# Antibody variants against a fungal ubiquitin-like protein

The target was a ubiquitin-like domain-containing protein from the fungal group leotiomyceta. Its modelled binding site comprised aspartate-rich loops, a short helix, neighbouring strands and a proline-rich stretch near the N-terminus. All structures and binding outcomes here were computed, not measured.

Target sequence: MDQQPQDNQAATAPPPTEHLNIKVTDNNNEVFFKIKRTTQLKKLMEAFCSRQGKDISAVRFLFDGTRVRQDDTPDTLDMADGDTLEVHQEQIGG

Starting antibody Fv: VH: QVQLVQSGAEVKKPGSSVKVSCKASGGTLTGYTIHWVRQAPGQGLEWIGRIRPKIDTTNYNQKFKGRATITADKSTSTAYMELSSLRSEDTAVYYCARQDLRGVGIFDYWGQGTLVTVSS VL: QIQLTQSPSSLSASVGDRVTITCSASSSVFYFYWYQQKPGKAPKAWIYYASYLVSGVPSRFSGSGSGTDYTLTISSLQPEDFATYYCQQQDGGGYTFGGGTKVEIK

Predicted structure:
Amino acid sequence: MDQQPQDNQAATAPPPTEHLNIKVTDNNNEVFFKIKRTTQLKKLMEAFCSRQGKDISAVRFLFDGTRVRQDDTPDTLDMADGDTLEVHQEQIGG
Amino acid sequence: QVQLVQSGAEVKKPGSSVKVSCKASGGTLTGYTIHWVRQAPGQGLEWIGRIRPKIDTTNYNQKFKGRATITADKSTSTAYMELSSLRSEDTAVYYCARQDLRGVGIFDYWGQGTLVTVSS
Amino acid sequence: QIQLTQSPSSLSASVGDRVTITCSASSSVFYFYWYQQKPGKAPKAWIYYASYLVSGVPSRFSGSGSGTDYTLTISSLQPEDFATYYCQQQDGGGYTFGGGTKVEIK
Repeated sequence: MDQQPQDNQAATAPPPTEHLNIKVTDNNNEVFFKIKRTTQLKKLMEAFCSRQGKDISAVRFLFDGTRVRQDDTPDTLDMADGDTLEVHQEQIGG
Repeated sequence: QVQLVQSGAEVKKPGSSVKVSCKASGGTLTGYTIHWVRQAPGQGLEWIGRIRPKIDTTNYNQKFKGRATITADKSTSTAYMELSSLRSEDTAVYYCARQDLRGVGIFDYWGQGTLVTVSS
Repeated sequence: QIQLTQSPSSLSASVGDRVTITCSASSSVFYFYWYQQKPGKAPKAWIYYASYLVSGVPSRFSGSGSGTDYTLTISSLQPEDFATYYCQQQDGGGYTFGGGTKVEIK
């Protein structure tokens, strides 16, 4: 997997297979997280909300248009390195 | 070894729909993304969309939203792409391709292609 | 969506020549790939992460680049290298291919 070309030794190493780089975006901000495939996405969602000053109950996280549950992991969602989670406001009245 | 085998060539009239199948022989669809890519005669490759069969989620090139529908049947290891409201510019070879979700992200196996000809 | 511009669209070269193909992205990308396609055949995986050769790809091929500018180089062109080469990026929520570079051997 990590085979360098014989004529070029300066290539950037690929990301580790145990960790994924996941982009989280709310249309205005992009934050990148490096997490293991087995890590509950709750940690990522809490970290994003804390960093952005958002209330986690006021937003929802989508992967491919499907709501991400806090007990989901990259493995349960079949996520790949470089995947994106979209953050949207909850539609809450009152 | 793993092969992606697609359904045969089709001739369609403008305004109709086509559904192309892609069967993974010697393997499973879980753990992979199945992509659909087309190539018009003498032209380059154009990504249509993808499906992650384990969680049944899809993502589409904006150009094809509303016309393309990608599905998968895990029990038969078969993915499908349906394109509606066909026009002459949809004449192309349609490929399915596999991306290993635990690999390096390259499309490592491709189907043989399905020629879809749209003519009056 | 991120657009990729390949250059040249076609080229002719002699066996033994050094050939360089470029691909420019409309914005910075990281997940960058090359495919080889021969007439009448599906594309083949060729280079991943810009610079790593897929197993079985001859060592005369190399890839380099980062950000917006990427290259594929064939150090000594062989008759079996006659093909069209496509770049691809997988950043930005979509999958985009370059327009292709057709390599013809004189």

Numbering runs sequentially along each chain. Initially, heavy-chain R50, R52, K54 and R102 formed salt bridges with target D64, D83, D78 and D75, respectively, while light-chain tyrosines lay against target P14, D81 and G82. Each design was made from, and compared with, the best so far, called the working design.

## 1. CDR-H2

Heavy-chain R52->A/K54->R/T57->Q lowered predicted affinity. R52 had bonded to target D83 and the D78 backbone, K54 to target D78 and the D75 backbone, and T57 to target D64. The variant could not be placed reliably. Removing a positive charge beside D83 was a plausible cost, although no change was isolated.

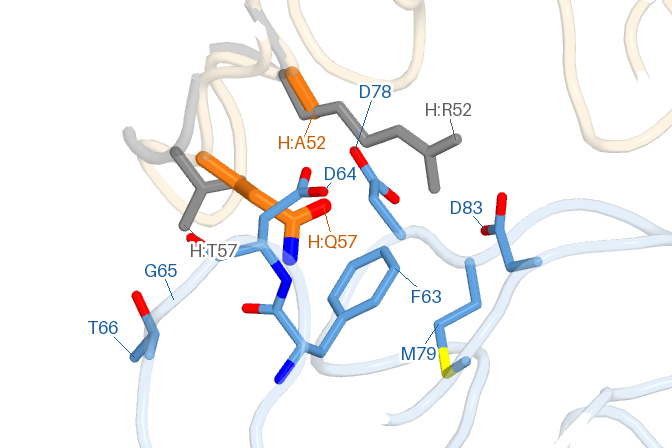
Heavy-chain R52->A/T57->Q overlaid on the earlier pose near target D64, D78 and D83, with old side chains gray, new ones orange and target residues blue. Each close-up shows one of several predicted models, with close polar atoms joined by dashes; the text counts only contacts that most of the models share.

## 2. CDR-H1 and CDR-H2

With heavy-chain T30->A/K54->E/N59->G, computed binding went down. T30 and N59 had only grazed the target, whereas K54 had formed a salt bridge with target D78. Glutamate would probably repel that aspartate, but no dependable pose was available to confirm this.

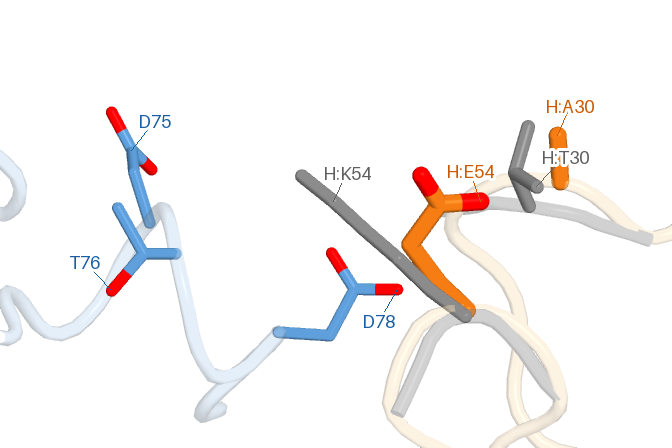
Heavy-chain T30->A/K54->E overlaid on the earlier pose near target D75, T76 and D78.

## 3. CDR-H2 and CDR-H3

Heavy-chain T57->K/L101->N/V104->P was predicted to be advantageous and became the working design. N101 kept the backbone hydrogen bond to target R37, hydrogen-bonded to target D78 where leucine had only packed, and rested against target A80. An amide plausibly suited this acidic spot better than a hydrocarbon. K57 exchanged target D64 for T66, and position 104 made no steady contact before or after.

The pose shifted, bringing light-chain F30 against target N21 and G82 and letting light-chain Y49 hydrogen-bond to target D81. This design alone could not apportion the gain.

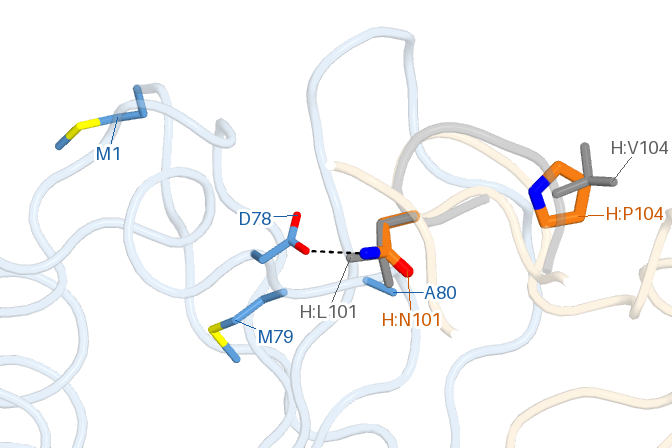
Heavy-chain L101->N/V104->P with target D78, M79 and A80.

## 4. CDR-L1

Predicted affinity fell sharply with light-chain Y31->H. The tyrosine had hydrogen-bonded to target N21 and D81 while lying against D81 and G82. The variant's placement was uncertain, but the shorter histidine probably could not reproduce that combination of reach and packing.

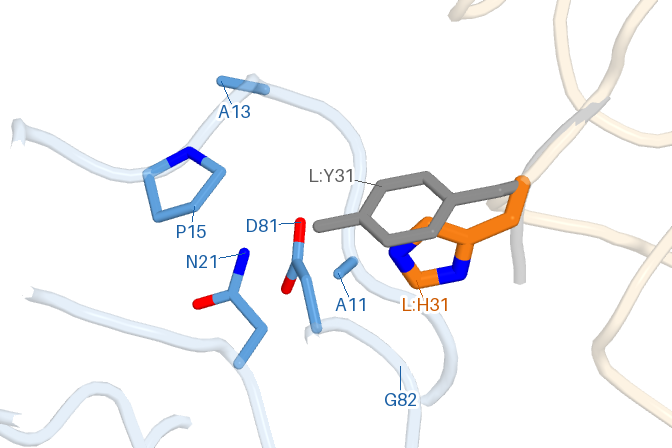
Light-chain Y31->H overlaid on the earlier pose near target N21, D81 and G82.

## 5. CDR-L1 and CDR-L3

Light-chain F30->L/Y31->I/G92->D made predicted binding much weaker. F30 had covered target A11, N21, K23, F32 and G82, while G92 had only brushed the surface. No reliable pose emerged. Losing the aromatic rings, losing the Y31 hydroxyl and adding negative charge near an acidic site were all possible causes.

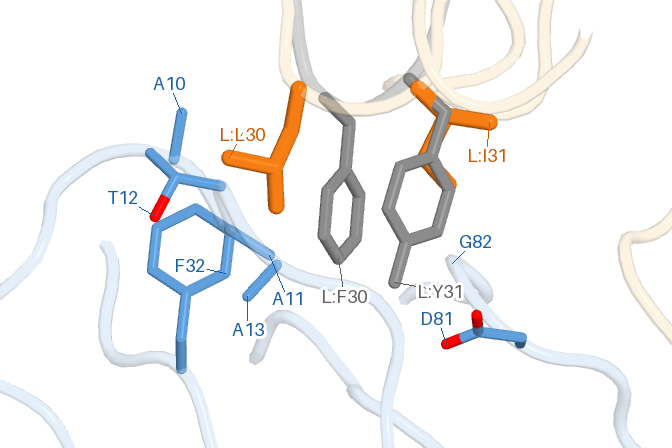
Light-chain F30->L/Y31->I overlaid on the earlier pose near target F32, D81 and G82.

## 6. CDR-H2 and CDR-L2

Heavy-chain K57->Y with light-chain Y49->M was predicted to be severely damaging. K57 had hydrogen-bonded to target T66, and Y49 had lain against target P14 and P15 while bonding to D81. Methionine lacks a comparable donor, but with the pose unresolved, the bulky tyrosine at heavy-chain 57 could also have been responsible.

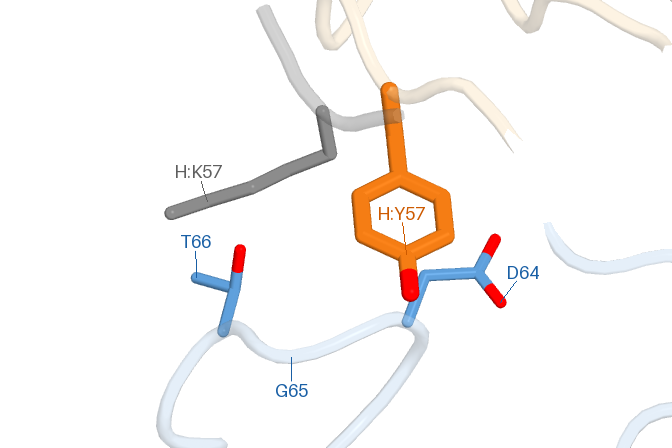
Heavy-chain K57->Y with target D64, G65 and T66.

## 7. CDR-L1 and CDR-L3

After light-chain V29->L/Y31->W/G93->H, predicted affinity decreased. W31 preserved ring packing and the hydrogen bond to target D81, but not the one to N21. H93 gained a hydrogen bond to target E86, and position 29 stayed out of steady contact. The pose moved, separating light-chain F30 from target G82 and light-chain Y49 from target P14. These losses may have outweighed the additions.

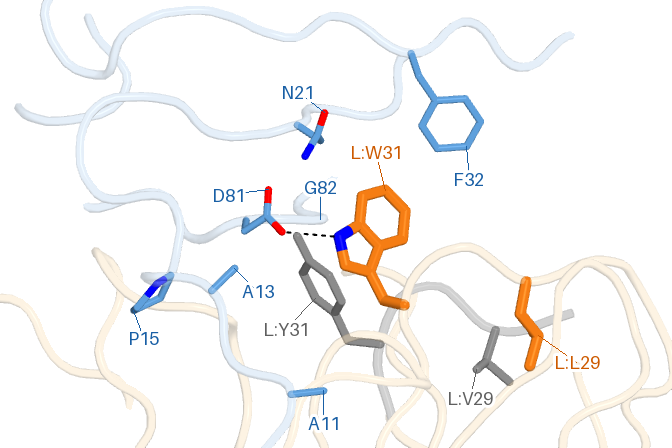
Light-chain V29->L/Y31->W with target N21, F32, D81 and G82.

## 8. CDR-H2 and CDR-L2

Computed binding went down steeply for heavy-chain R52->N with light-chain Y52->F. The complex could not be modelled with confidence. Phenylalanine could in principle still pack against target P14, whereas the short, neutral asparagine could not form arginine's salt bridge with target D83, making the heavy-chain change the likelier cause.

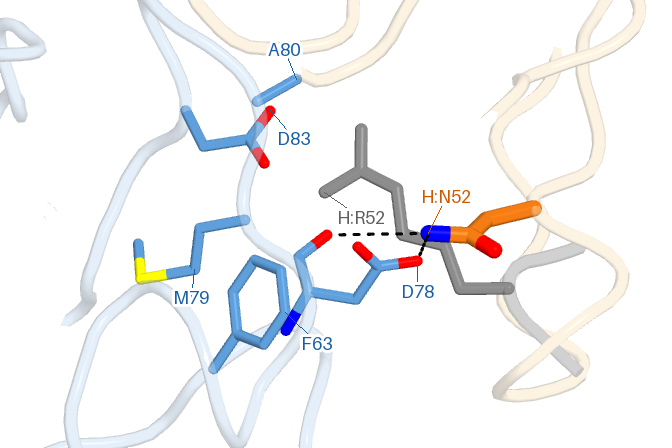
Heavy-chain R52->N with target F63, D78 and D83.

## 9. CDR-L3

Predicted affinity rose with light-chain G94->L, which was carried forward. Neither residue touched the target steadily, so direct contacts did not explain the gain. Light-chain Q90 moved its hydrogen bond from the backbone of target D81 to that of G82, and heavy-chain K57 packed against target D64 instead of T66. Replacing a flexible glycine may have adjusted the loop.

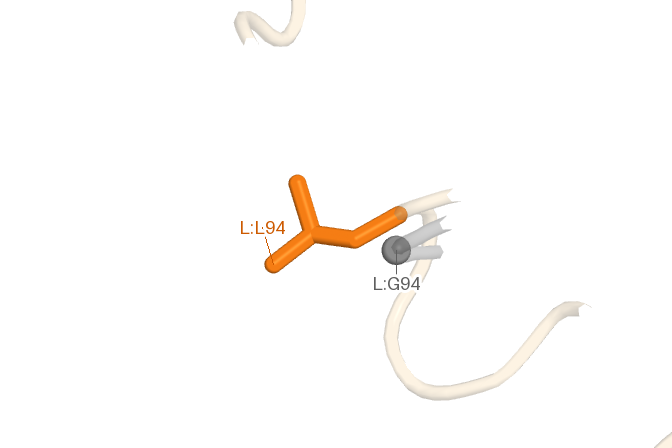
Light-chain G94->L, with no target residue close enough to draw.

## 10. CDR-H3

Heavy-chain N101->K caused a large decrease in predicted affinity. Lysine formed a salt bridge with target D78 but gave up asparagine's packing against target A80. As the pose shifted, heavy-chain I55 lost target L77, and light-chain F30 and Y49 lost target A11 and P14, respectively. Complementary charge apparently could not compensate for a poorer fit.

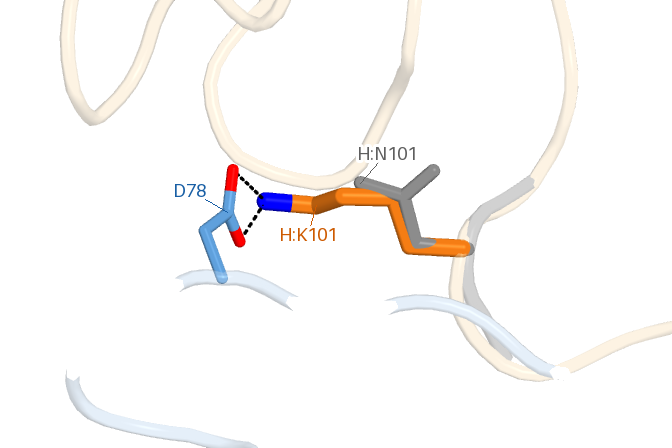
Heavy-chain N101->K beside target D78, with the old binder overlaid on the new pose.

## 11. CDR-L1 and CDR-L2

Predicted binding was far weaker with light-chain F30->L/Y49->L/Y52->T. Of the broad patch under the phenylalanine, L30 retained only target F32. L49 and T52 made no steady contact where the tyrosines had covered target P14. In the altered pose, CDR-H3 gained contacts with target P14 and T17, but heavy-chain R50 lost its salt bridge to target D64. The smaller side chains seemed unable to replace the rings' flat surfaces.

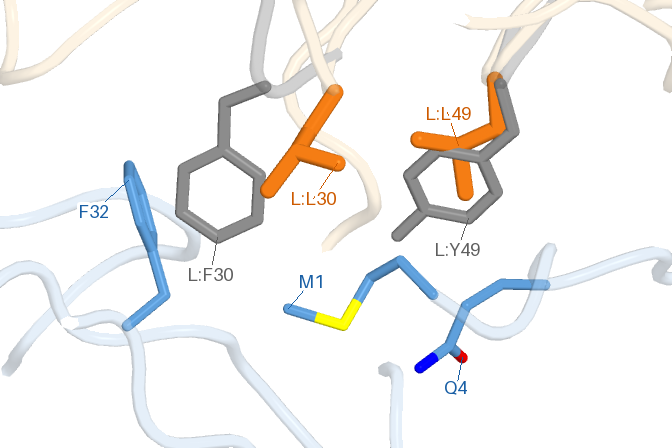
Light-chain F30->L/Y49->L near target M1, Q4 and F32, with the old binder overlaid on the new pose.

## 12. CDR-H2 and CDR-L3

With heavy-chain K57->T and light-chain G92->S, computed binding went up greatly, and both changes entered the working design. Threonine, the starting residue, gave up lysine's hydrogen bond to target T66 and restored the one to D64. S92 hydrogen-bonded to target K23, where glycine had merely skimmed T84. Both small hydroxyl side chains thus found charged partners, although their contributions were not separated.

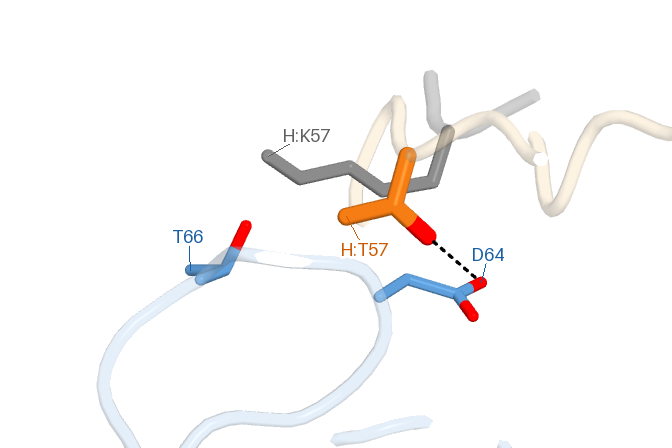
Heavy-chain K57->T with target D64 and T66.

## 13. CDR-H3

The reversion heavy-chain N101->L was predicted to be highly damaging. Leucine packed against target D78 and A80, but the hydrogen bonds to R37 and D78 disappeared. Heavy-chain G31 and K54 also lost hydrogen bonds to target D78 and D75, respectively. This single change supported a role for asparagine in the gain of design 3, perhaps through anchoring the surrounding polar network.

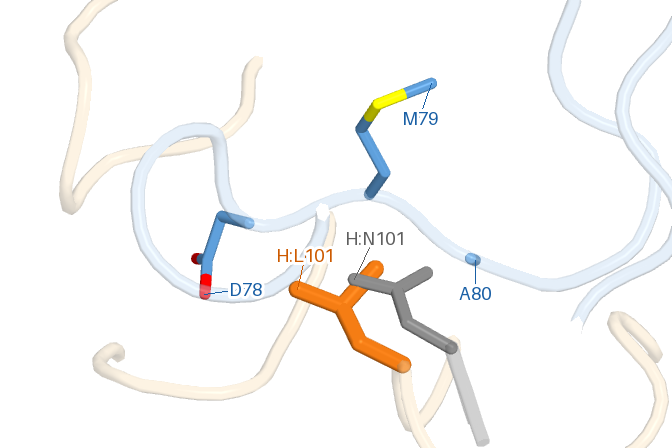
Heavy-chain N101->L with target D78, M79 and A80.

## 14. CDR-L2

Light-chain V54->Y left predicted affinity essentially unchanged and was not retained. Unlike valine, tyrosine reached target P14, and the pose shifted. Other light-chain rings already covered that proline in the working design, so another may have added little.

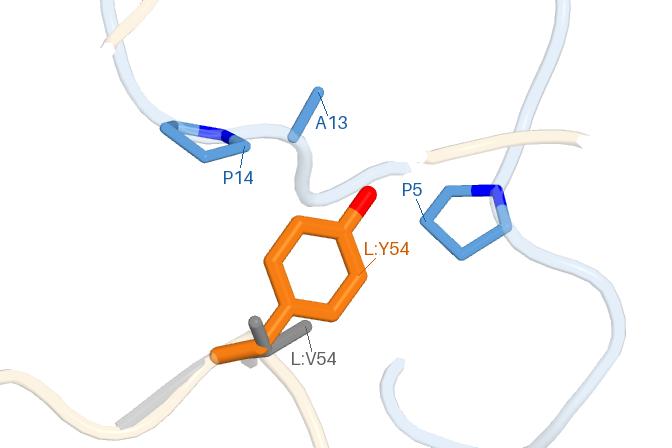
Light-chain V54->Y near target A13 and P14, with the old binder overlaid on the new pose.

## 15. CDR-H3 and CDR-L1

Predicted affinity fell markedly for heavy-chain N101->S with light-chain F30->L/Y31->L. S101 kept hydrogen bonds to target R37 and the D78 backbone but lost the bond to the D78 side chain and the packing against A80. In the shifted pose, the leucines scarcely reached target F32, D81 and G82. Either chain could have contributed to the decline.

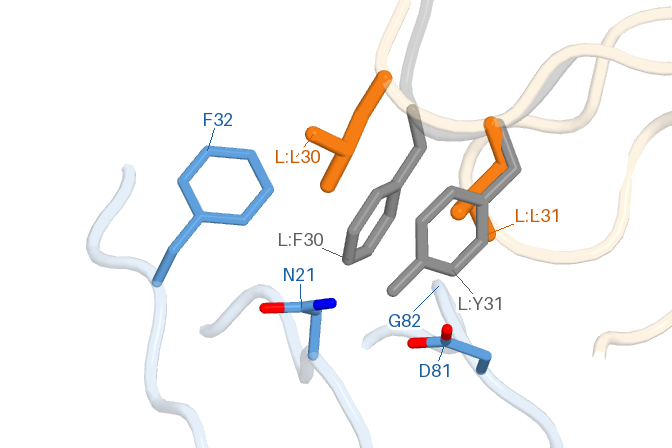
Light-chain F30->L/Y31->L near target N21, F32, D81 and G82, with the old binder overlaid on the new pose.

## Final design and target preferences

Design 12 was the best overall, with predicted binding far stronger than at the start and a confidently modelled interface. It carried heavy-chain L101->N/V104->P and light-chain G92->S/G94->L.

Final sequence: VH: QVQLVQSGAEVKKPGSSVKVSCKASGGTLTGYTIHWVRQAPGQGLEWIGRIRPKIDTTNYNQKFKGRATITADKSTSTAYMELSSLRSEDTAVYYCARQDNRGPGIFDYWGQGTLVTVSS VL: QIQLTQSPSSLSASVGDRVTITCSASSSVFYFYWYQQKPGKAPKAWIYYASYLVSGVPSRFSGSGSGTDYTLTISSLQPEDFATYYCQQQDSGLYTFGGGTKVEIK

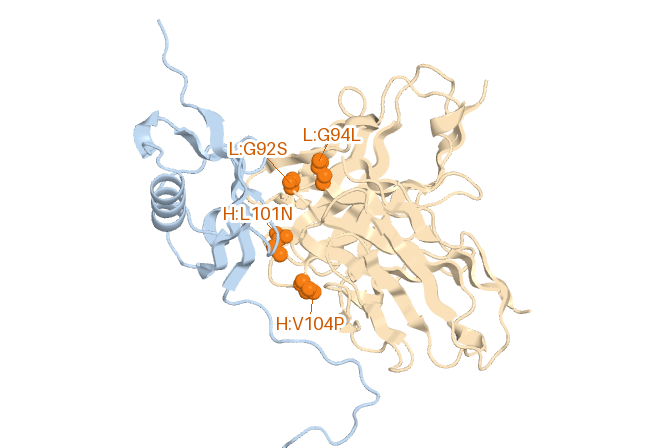
The final complex, with the target pale blue, the binder pale orange and side chains differing from the start as orange spheres.

On the heavy chain, the predictions favored positive charges and compact polar groups facing the target's acidic surface. R50, R52 and R102 paired with target aspartates, K54 lay against target D78, and I55 covered target F63 and L77. The clearest preference was asparagine at 101, which outperformed both leucine and lysine beside target D78.

On the light chain, the predictions favored aromatic rings: Y31 at target N21 and D81 and, on evidence from combined changes only, F30 at target F32, Y49 at target D81 and Y52 at target P14. Small hydroxyl side chains at light-chain 92 and heavy-chain 57 were favored as a pair, and leucine was preferred to glycine at light-chain 94 despite making no steady contact.

The predictions argued against removing heavy-chain R52, adding acidic residues near the site or replacing the light-chain rings with aliphatic side chains. Longer or bulkier residues that gained a contact while displacing established ones were also disfavored.